The target is a TIM barrel protein from Actinomadura montaniterrae, and the sequence shown may be one domain of it. TIM barrels are a common enzyme fold, in which a ring of strands is wrapped by helices.

Target sequence: MRLAGFGDEAAPGLADQIGAVAELGWNRLELRTIGGTPVARLDERAFRGAAERLGAAGTDVAAVASKIGDWSRPVTGDFALDLDELEILARRCAVLGTRLVRVMSYPSGGLDDAEWGRRARERLRELARRAEDHGLVLAHENCTGWAGDRADRMLELVTGIGGTTSSATRCPKASSTSSMPGSC

The site is built from strands, helices and the loops between them. Greasy target residues such as Phe6, Leu24, Leu138 and Val158 sit among charged ones, including Glu30, Arg99, Arg102, Glu132 and Glu141. The binder is a 68-residue miniprotein.

Starting binder sequence: MKFYLQVINDPPGAKFVIIENYPENPPEGLSEEELREKLKELREMKDEDLIVIFSLKKEVVEELKKIL

The predicted pose of the binder on its target:
Amino acid sequence: MRLAGFGDEAAPGLADQIGAVAELGWNRLELRTIGGTPVARLDERAFRGAAERLGAAGTDVAAVASKIGDWSRPVTGDFALDLDELEILARRCAVLGTRLVRVMSYPSGGLDDAEWGRRARERLRELARRAEDHGLVLAHENCTGWAGDRADRMLELVTGIGGTTSSATRCPKASSTSSMPGSC
Amino acid sequence: MKFYLQVINDPPGAKFVIIENYPENPPEGLSEEELREKLKELREMKDEDLIVIFSLKKEVVEELKKIL
Repeated sequence: MRLAGFGDEAAPGLADQIGAVAELGWNRLELRTIGGTPVARLDERAFRGAAERLGAAGTDVAAVASKIGDWSRPVTGDFALDLDELEILARRCAVLGTRLVRVMSYPSGGLDDAEWGRRARERLRELARRAEDHGLVLAHENCTGWAGDRADRMLELVTGIGGTTSSATRCPKASSTSSMPGSC
Repeated sequence: MKFYLQVINDPPGAKFVIIENYPENPPEGLSEEELREKLKELREMKDEDLIVIFSLKKEVVEELKKIL
């Protein structure tokens, strides 16, 4: 079992985020925002400075949060936004030494359940295929979206994307919720 | 005081994984007793591929030191 924290709930600045896990005797963060800016939206200088600071402090990156499929990106929206973000994060995760990218399963945009599910599954399957080409693993948060509150839908995603070799079923017992502050 | 954590299982060969939120449904978070029970459960799994990610609001860090 490895312990990590969301540092940006302790402080906006990266040094203070590193300090928060260090106070616990840990050395691992999930990166979400730095100075209020998502990792994928940092300019190149800010990203390189962040990666350098993490390396100098010996702080590992457990995962990188994304806006892919989150509350701001209904399934009726422009899928190119998610594909572009995945490409940026593929390069940045390689620099940071992590393979995990946090995603959600898209709000409906007002579609009925059948069409909502069809589009959400189609998008996540394509994202997972592209992520695999980069050596990334998508981590689906049980928070808003098609599969956010439905264990049956979550199992359908895992089965359709991961095939029979996935071990995601080790954690099948939770109905999803978005109770984590700042993650939804 | 209320606590929040997420659990990710990232074994070799995984292509897509699930993040489990604790608490699952209530907006109020875990009590200290509930957190201790959850951590005991997670430790007893003896799973090296398990990542546990805590909400680190400023006031929570001091209380986590006492529990962990």

Structures and binding outcomes alike are computed, the outcomes from how well the predicted interfaces score, and nothing here is measured. Each mutant is compared with the running best, which at first is the starting design.

Swap in L50V and L64H and the binder ends up weaker, by prediction. Position 50 is in the binder's third strand, where Val50 keeps Leu50's packing on target Met1 and its backbone hydrogen bonds with target Arg2. Position 64 is in the second helix, where Leu64 packs on target Leu24 and His64 only grazes it. A more polar side chain probably suits that greasy neighbor less well, though the two substitutions are not separated. The starting design stays the running best.

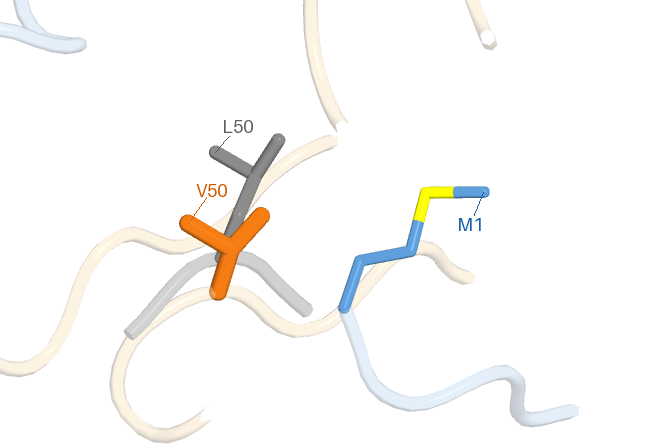
L50V in close-up, with the old side chain in gray, the new one in orange and target residue Met1 in blue. The close-ups each come from a single predicted structure, whose polar contacts are dashed; the discussion ignores those that don't recur across predictions.

The predicted outcome of F16Y, P23Q, I53Y and K58V for engagement of the target is a loss. In a binder loop, Tyr16 keeps all of Phe16's packing, on target Leu138, His140, Leu157, Val158 and Ile161, and adds a hydrogen bond to His140. In the third strand, Tyr53 holds on to target Phe6 and Glu30 but trades Gly5 for Ala62. Position 23 has no steady contact before or after, and Val58 loses Lys58's faint touch on Glu9 and Ala10. The whole pose shifts, so these contacts don't single out a cause. The mutant is not carried forward.

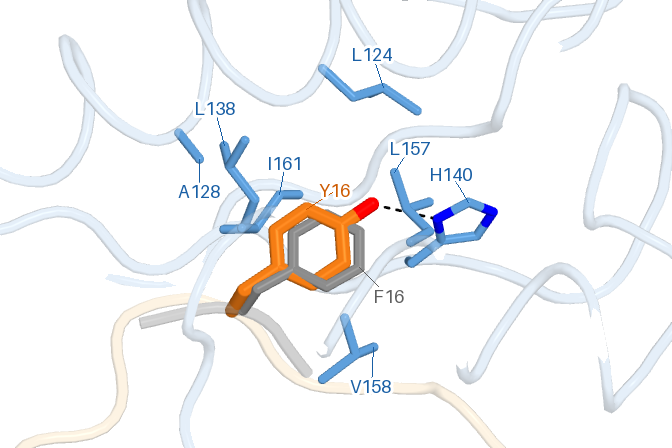
F16Y in close-up, with target residues Leu124, Ala128, Leu138, His140, Leu157, Val158 and Ile161.

D10N, P12V, I53R and L68S leave the binder far weaker, the model predicts. In the running best, Asp10 forms a salt bridge with target Arg99, Pro12 brushes the same arginine, Ile53 packs on Ala4, Gly5, Phe6 and Glu30, and Leu68 packs on Trp26. The mutant's predicted complex is too uncertain for its new contacts to be read. Asn10 carries no charge to pair with Arg99, which may be part of the problem, but any of the four could matter. The starting design stands.

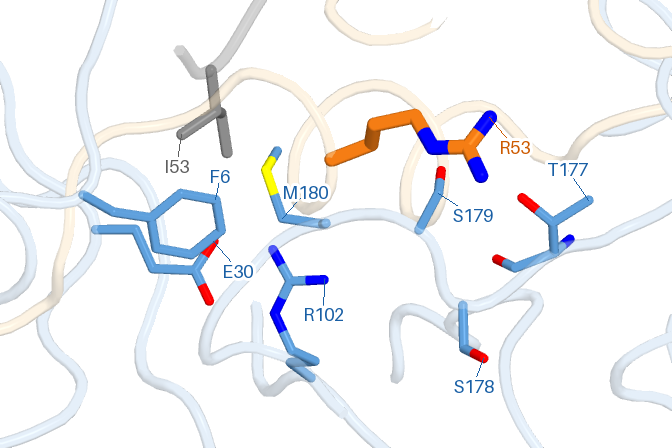
I53R in close-up, the variant laid onto the earlier design's pose, with target residues Phe6, Glu30, Arg102, Thr177, Ser178, Ser179 and Met180.

It seems that the N9D, E24D, D47T, L68I variant binds the target about as strongly as the running best, again by prediction. Asp47, in a loop, has a salt bridge with target Arg170; Thr47 gives that up but keeps the backbone hydrogen bonds with Met1. Ile68 still packs on Trp26, as Leu68 does. Asp24 merely grazes Ala174, where the longer Glu24 packs, and Asp9 lightly touches Ser166 and Ser167. The Arg170 salt bridge may therefore be worth little, unless another change makes up for it. The running best is unchanged.

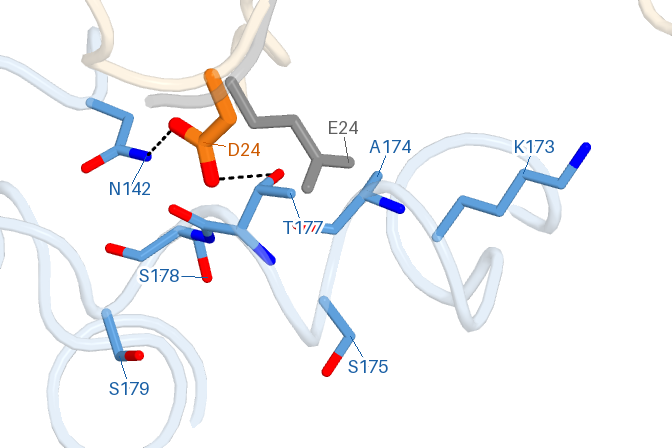
E24D in close-up, with target residues Asn142, Lys173, Ala174, Ser175, Thr177, Ser178 and Ser179.

Swap in Y4I, I51A, V52I and L56M and the binder is expected to end up weaker. Ile4 loses Tyr4's packing on target Pro181. In the third strand, the backbone hydrogen bonds with target Arg2 and Ala4 pass from residue 52 to residue 51, and Ile52 packs on Phe6 instead of Met1 and Leu3. Met56, in the loop after that strand, touches more residues than Leu56 did, including Phe6 and Ala20, but loses Leu24 and the backbone hydrogen bonds to Glu9 and Ala10. The disturbed strand pairing may explain the loss, though no single substitution can be blamed. The mutant is set aside.

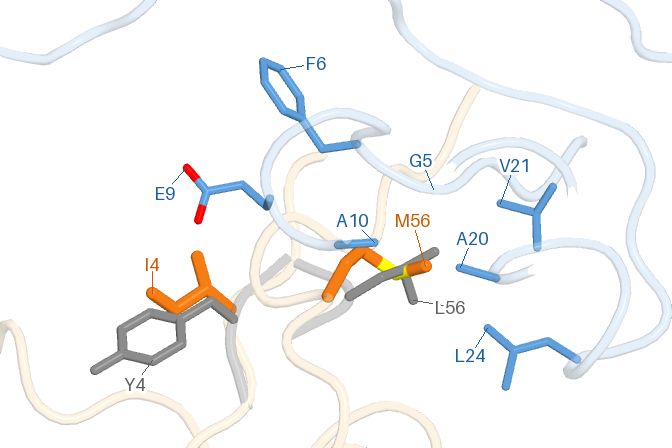
L56M and Y4I in close-up, with target residues Gly5, Phe6, Glu9, Ala10, Ala20, Val21 and Leu24.

The predicted outcome of I51E and L56M for engagement of the target is no real change. Ile51 packs on target Arg2; Glu51 does too, and adds salt bridges with Arg2 and Arg28, as suits an acid between two bases. Here Met56 keeps Leu56's backbone hydrogen bonds to Glu9 and Ala10 and reaches Phe6, Ala20 and Val21, though it leaves Leu24. Elsewhere, Tyr4 loses Pro181 and Asn21 loses its hydrogen bond to the backbone of Asn142, so gains and losses may cancel. The starting design remains the running best.

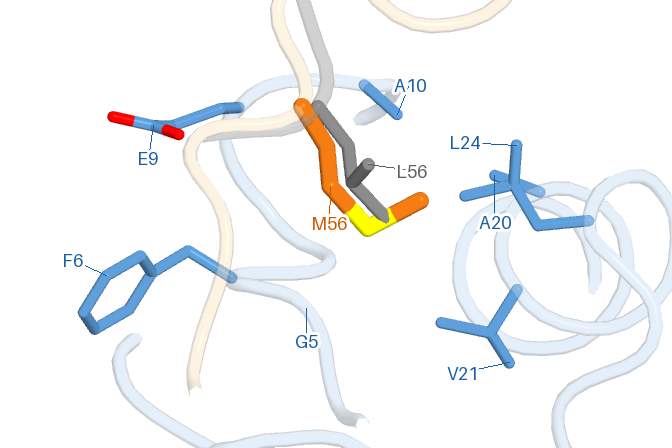
L56M in close-up, with target residues Gly5, Phe6, Glu9, Ala10, Ala20, Val21 and Leu24.

Y4R and F16E leave the binder stronger, according to the prediction. Arg4 gives up target Pro181 and barely meets Cys184. Glu16 drops all of Phe16's packing on Leu138, His140, Leu157, Val158 and Ile161, keeping only a hydrogen bond to His140. Binder residues Val7 and Asn9 gain packing on Cys171 and Thr169, but the contacts at the two changed positions don't explain the result. Both substitutions are carried forward in a new running best.

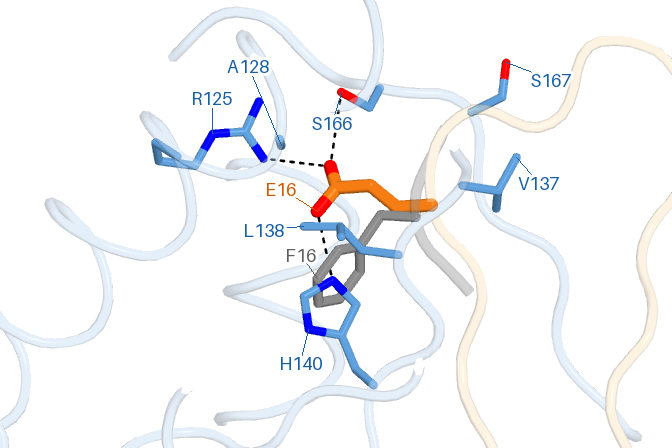
F16E in close-up, with target residues Arg125, Ala128, Val137, Leu138, His140, Ser166 and Ser167.

It seems that the Q6E, E16F, I53S, L68F variant binds the target more strongly than the running best, as modelled. In the first strand, Glu6 replaces Gln6's hydrogen bonds with a salt bridge to target Arg102, although target Glu30 and Glu141 sit close with the same charge. Phe16 restores the greasy packing of the starting design. Ser53 gives up Ala4, Gly5 and Phe6 but hydrogen-bonds to Glu30, and Phe68 packs on Leu3 as well as Trp26. The larger aromatic ring at 68 may help, but the pose also shifts and the four changes arrive together. All four are kept, and this mutant is the running best.

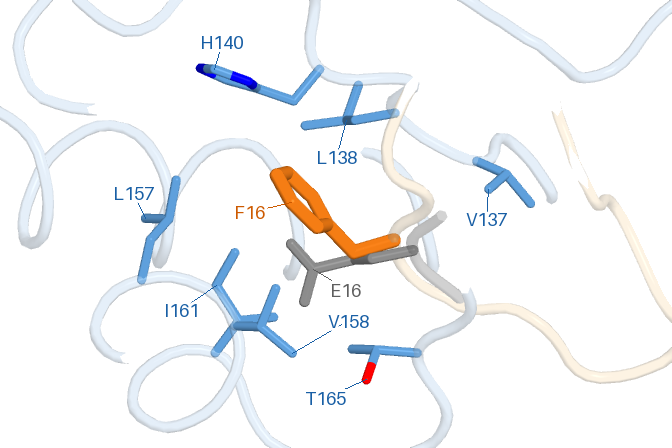
E16F in close-up, with target residues Val137, Leu138, His140, Leu157, Val158, Ile161 and Thr165.

Swap in E6R, A14L, V61A and F68Y and the binder is predicted to end up weaker. Arg6 reverses the charge pattern: it forms salt bridges with target Glu30 and Glu141 but now sits near Arg102, a like charge. In the second helix, Ala61 loses Val61's packing on Glu23 and only skims Leu24. Leu14 makes light contacts, much as Ala14 did, and Tyr68 keeps Leu3 and Trp26. The smaller side chain at 61 is one plausible cost, but the set can't be untangled. The running best holds.

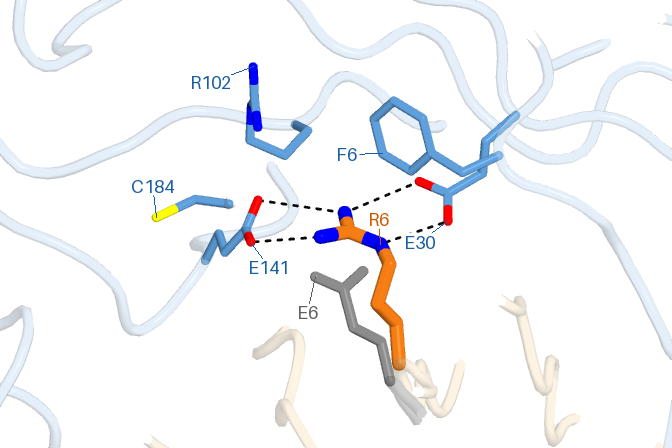
E6R in close-up, with target residues Phe6, Glu30, Arg102, Glu141 and Cys184.

The predicted outcome of G13N, N25L, D47N and S55G for engagement of the target is an improvement. The local contacts look thin. Asn13 only brushes Thr164, and Leu25 touches Asp149 where Asn25 had no steady contact. Asn47 loses both the salt bridge with Arg170 and the backbone hydrogen bonds with Met1, and Gly55 loses Ser55's hydrogen bond to Glu9. The unchanged Asn9, however, gains a hydrogen bond to Ser166 and packs on Ser167. The changed positions themselves don't account for the gain. All four substitutions are carried forward, making a new running best.

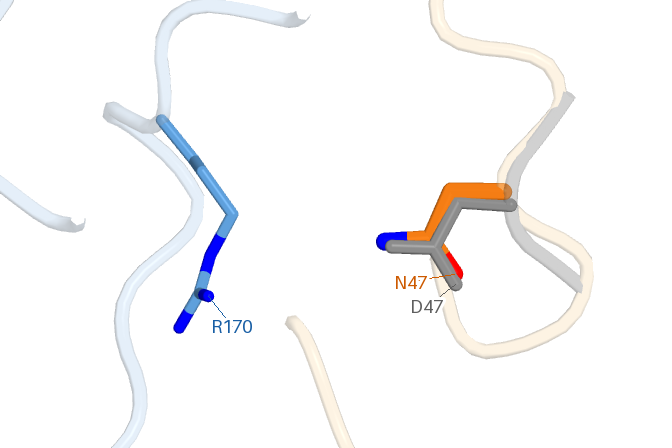
D47N in close-up, with target residue Arg170.

V17T, R43N, S53K and F68Y leave the binder far weaker, by prediction. In the loop that lies along the target's strands, Thr17 keeps the backbone hydrogen bonds with Leu138 and His140 but loses Val17's packing on Val137. Asn43, in the first helix, gives up Met1. Lys53 loses everything Ser53 had, namely Ala4, Phe6 and the hydrogen bond to Glu30, while Tyr68 leaves Leu3 and Trp26 for Gly162. The binder sits in a different pose, so the blame can't be divided. The mutant is dropped.

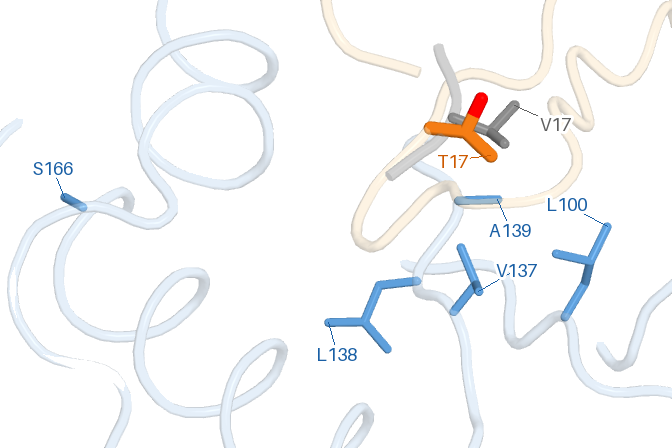
V17T in close-up, with target residues Leu100, Val137, Leu138, Ala139 and Ser166.

It seems that the L56E, F68L variant binds the target far less strongly than the running best, at least in the model. Leu56 packs on target Gly5, Phe6, Ala20 and Val21 and shares backbone hydrogen bonds with Phe6; Glu56 loses all of this and only grazes Glu9 and Ala10. Leu68 keeps Trp26 but loses Leu3. A charged side chain is probably a poor fit for so nonpolar a patch, though F68L may add to the damage. The running best stays.

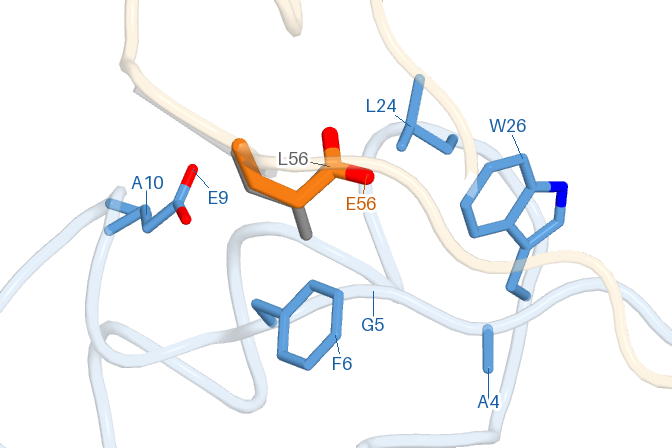
L56E in close-up, with target residues Ala4, Gly5, Phe6, Glu9, Ala10, Leu24 and Trp26.

Swap in I18T and L64W and the binder is predicted to end up far weaker. Ile18, in the same loop as Val17, packs on target Met154 and Thr165 and shares backbone hydrogen bonds with Ser166, while Leu64 packs on Leu24. The prediction settles on no reliable placement for the mutant, so what Thr18 and Trp64 do is unknown. Thr18 is smaller and more polar than Ile18, which may weaken the greasy contact. Neither substitution is kept.

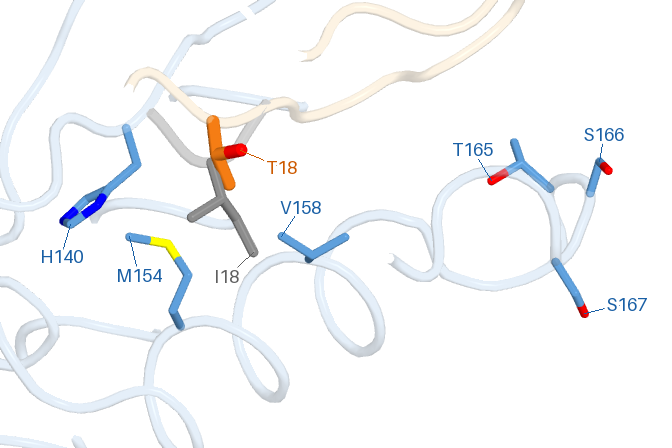
I18T in close-up, with target residues His140, Met154, Val158, Thr165, Ser166 and Ser167.

The predicted outcome of E6K, N13D, K15L and I18L for engagement of the target is a large loss. Before the change, Glu6 has its salt bridge with Arg102, and Lys15, in a loop, has one with Glu132 plus a hydrogen bond to the backbone of Ile161. Asn13 barely meets Thr164, and Ile18 packs as described above. The mutant's pose is too unsure to read. Lys6 and Leu15 can no longer form those two salt bridges, a likely but unproven cause. The running best is unchanged.

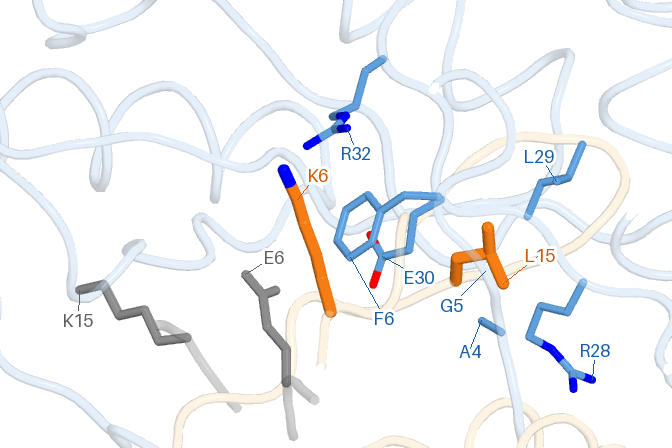
K15L and E6K in close-up, the variant laid onto the earlier design's pose, with target residues Ala4, Gly5, Phe6, Arg28, Leu29, Glu30 and Arg32.

D10Y, F16T, V17N and E20L leave the binder weaker, the model predicts. Tyr10 replaces the salt bridge to Arg99 with a hydrogen bond. Thr16 loses Leu138, His140, Val158 and Ile161 and packs on Gly163. Asn17 swaps Val137 and Ala139 for Ala128 and Glu132. Leu20, in the second strand, gives up Glu20's hydrogen bonds to Ala168 and Thr169 but packs on His140, Met154, Val158 and Thr165. Leu20 thus covers some of the greasy surface that Thr16 leaves, perhaps not enough, and the pose shifts as well. The mutant is not carried forward.

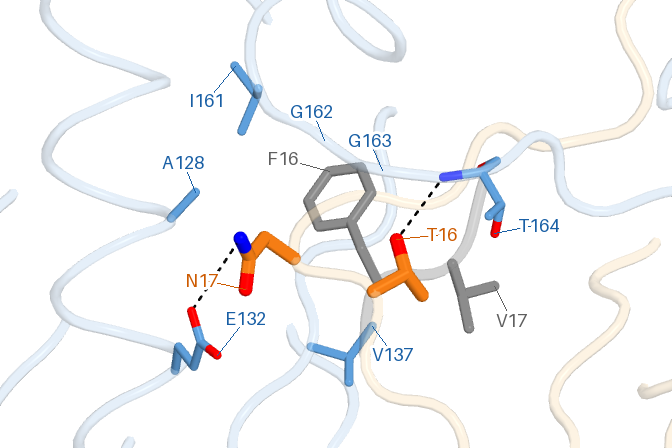
F16T and V17N in close-up, the old binder laid onto the new pose, with target residues Ala128, Glu132, Val137, Ile161, Gly162, Gly163 and Thr164.

It seems that the E6D, L39V variant binds the target about as strongly as the running best, by prediction. Asp6 keeps the salt bridge with Arg102 but, being shorter, no longer packs on Phe6. Val39, in the first helix, grazes Met1 just as Leu39 does. The negative charge at position 6 may matter more than its reach. The running best is retained.

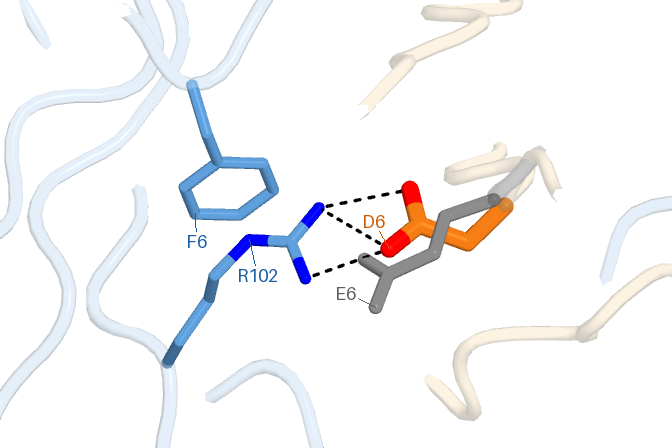
E6D in close-up, with target residues Phe6 and Arg102.

The overall best is therefore the mutant that introduced G13N, N25L, D47N and S55G. Relative to the start it also carries Y4R, Q6E, I53S and L68F, with Phe16 back in place, and it is predicted to bind far more strongly than the starting design.

Final binder sequence: MKFRLEVINDPPNAKFVIIENYPELPPEGLSEEELREKLKELREMKNEDLIVSFGLKKEVVEELKKIF

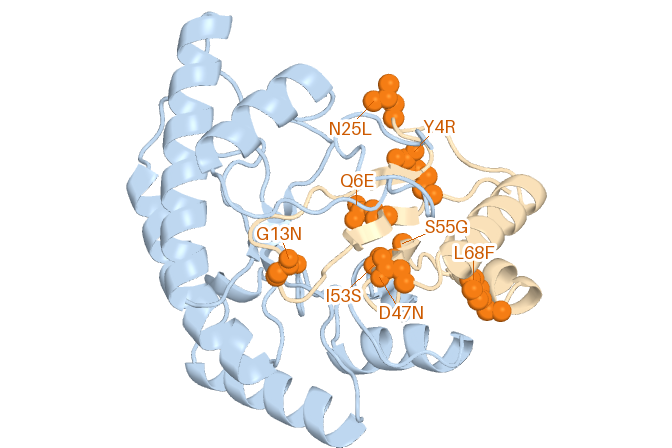
The whole final complex, with the target in pale blue, the binder in pale orange, and the side chains that differ from the start as orange spheres.

What does this target want from a binder? The predictions favor a greasy loop, Phe16 to Ile19, laid along target strand residues Val137 to His140. Polar replacements at 17 and 18 appear only in weaker mutants, though always in company. Position 16 is less clear, since Glu16 and then Phe16 each came with a predicted gain. Position 56 favors an uncharged, greasy side chain: Leu is safest, Met is tolerated in one setting, and Glu goes with a large loss. Leu64 suits target Leu24 better than His or Trp seems to. At 68, Phe looks best against Leu3 and Trp26, while Tyr and Ser appear only in losing sets.

Charge should match its partner. An acid at 6 faces Arg102, and both basic replacements there accompany losses. Asp10 facing Arg99 and Lys15 facing Glu132 look worth keeping, though neither was tested alone. The salt bridge from Asp47 to Arg170 seems dispensable. At 53, small Ser beside Glu30 fares better than Tyr, Arg or Lys, again always in mixed sets. The things to avoid, then, are charge in the greasy patches, like charges brought face to face, and changes that disturb the backbone pairing with the target's strands.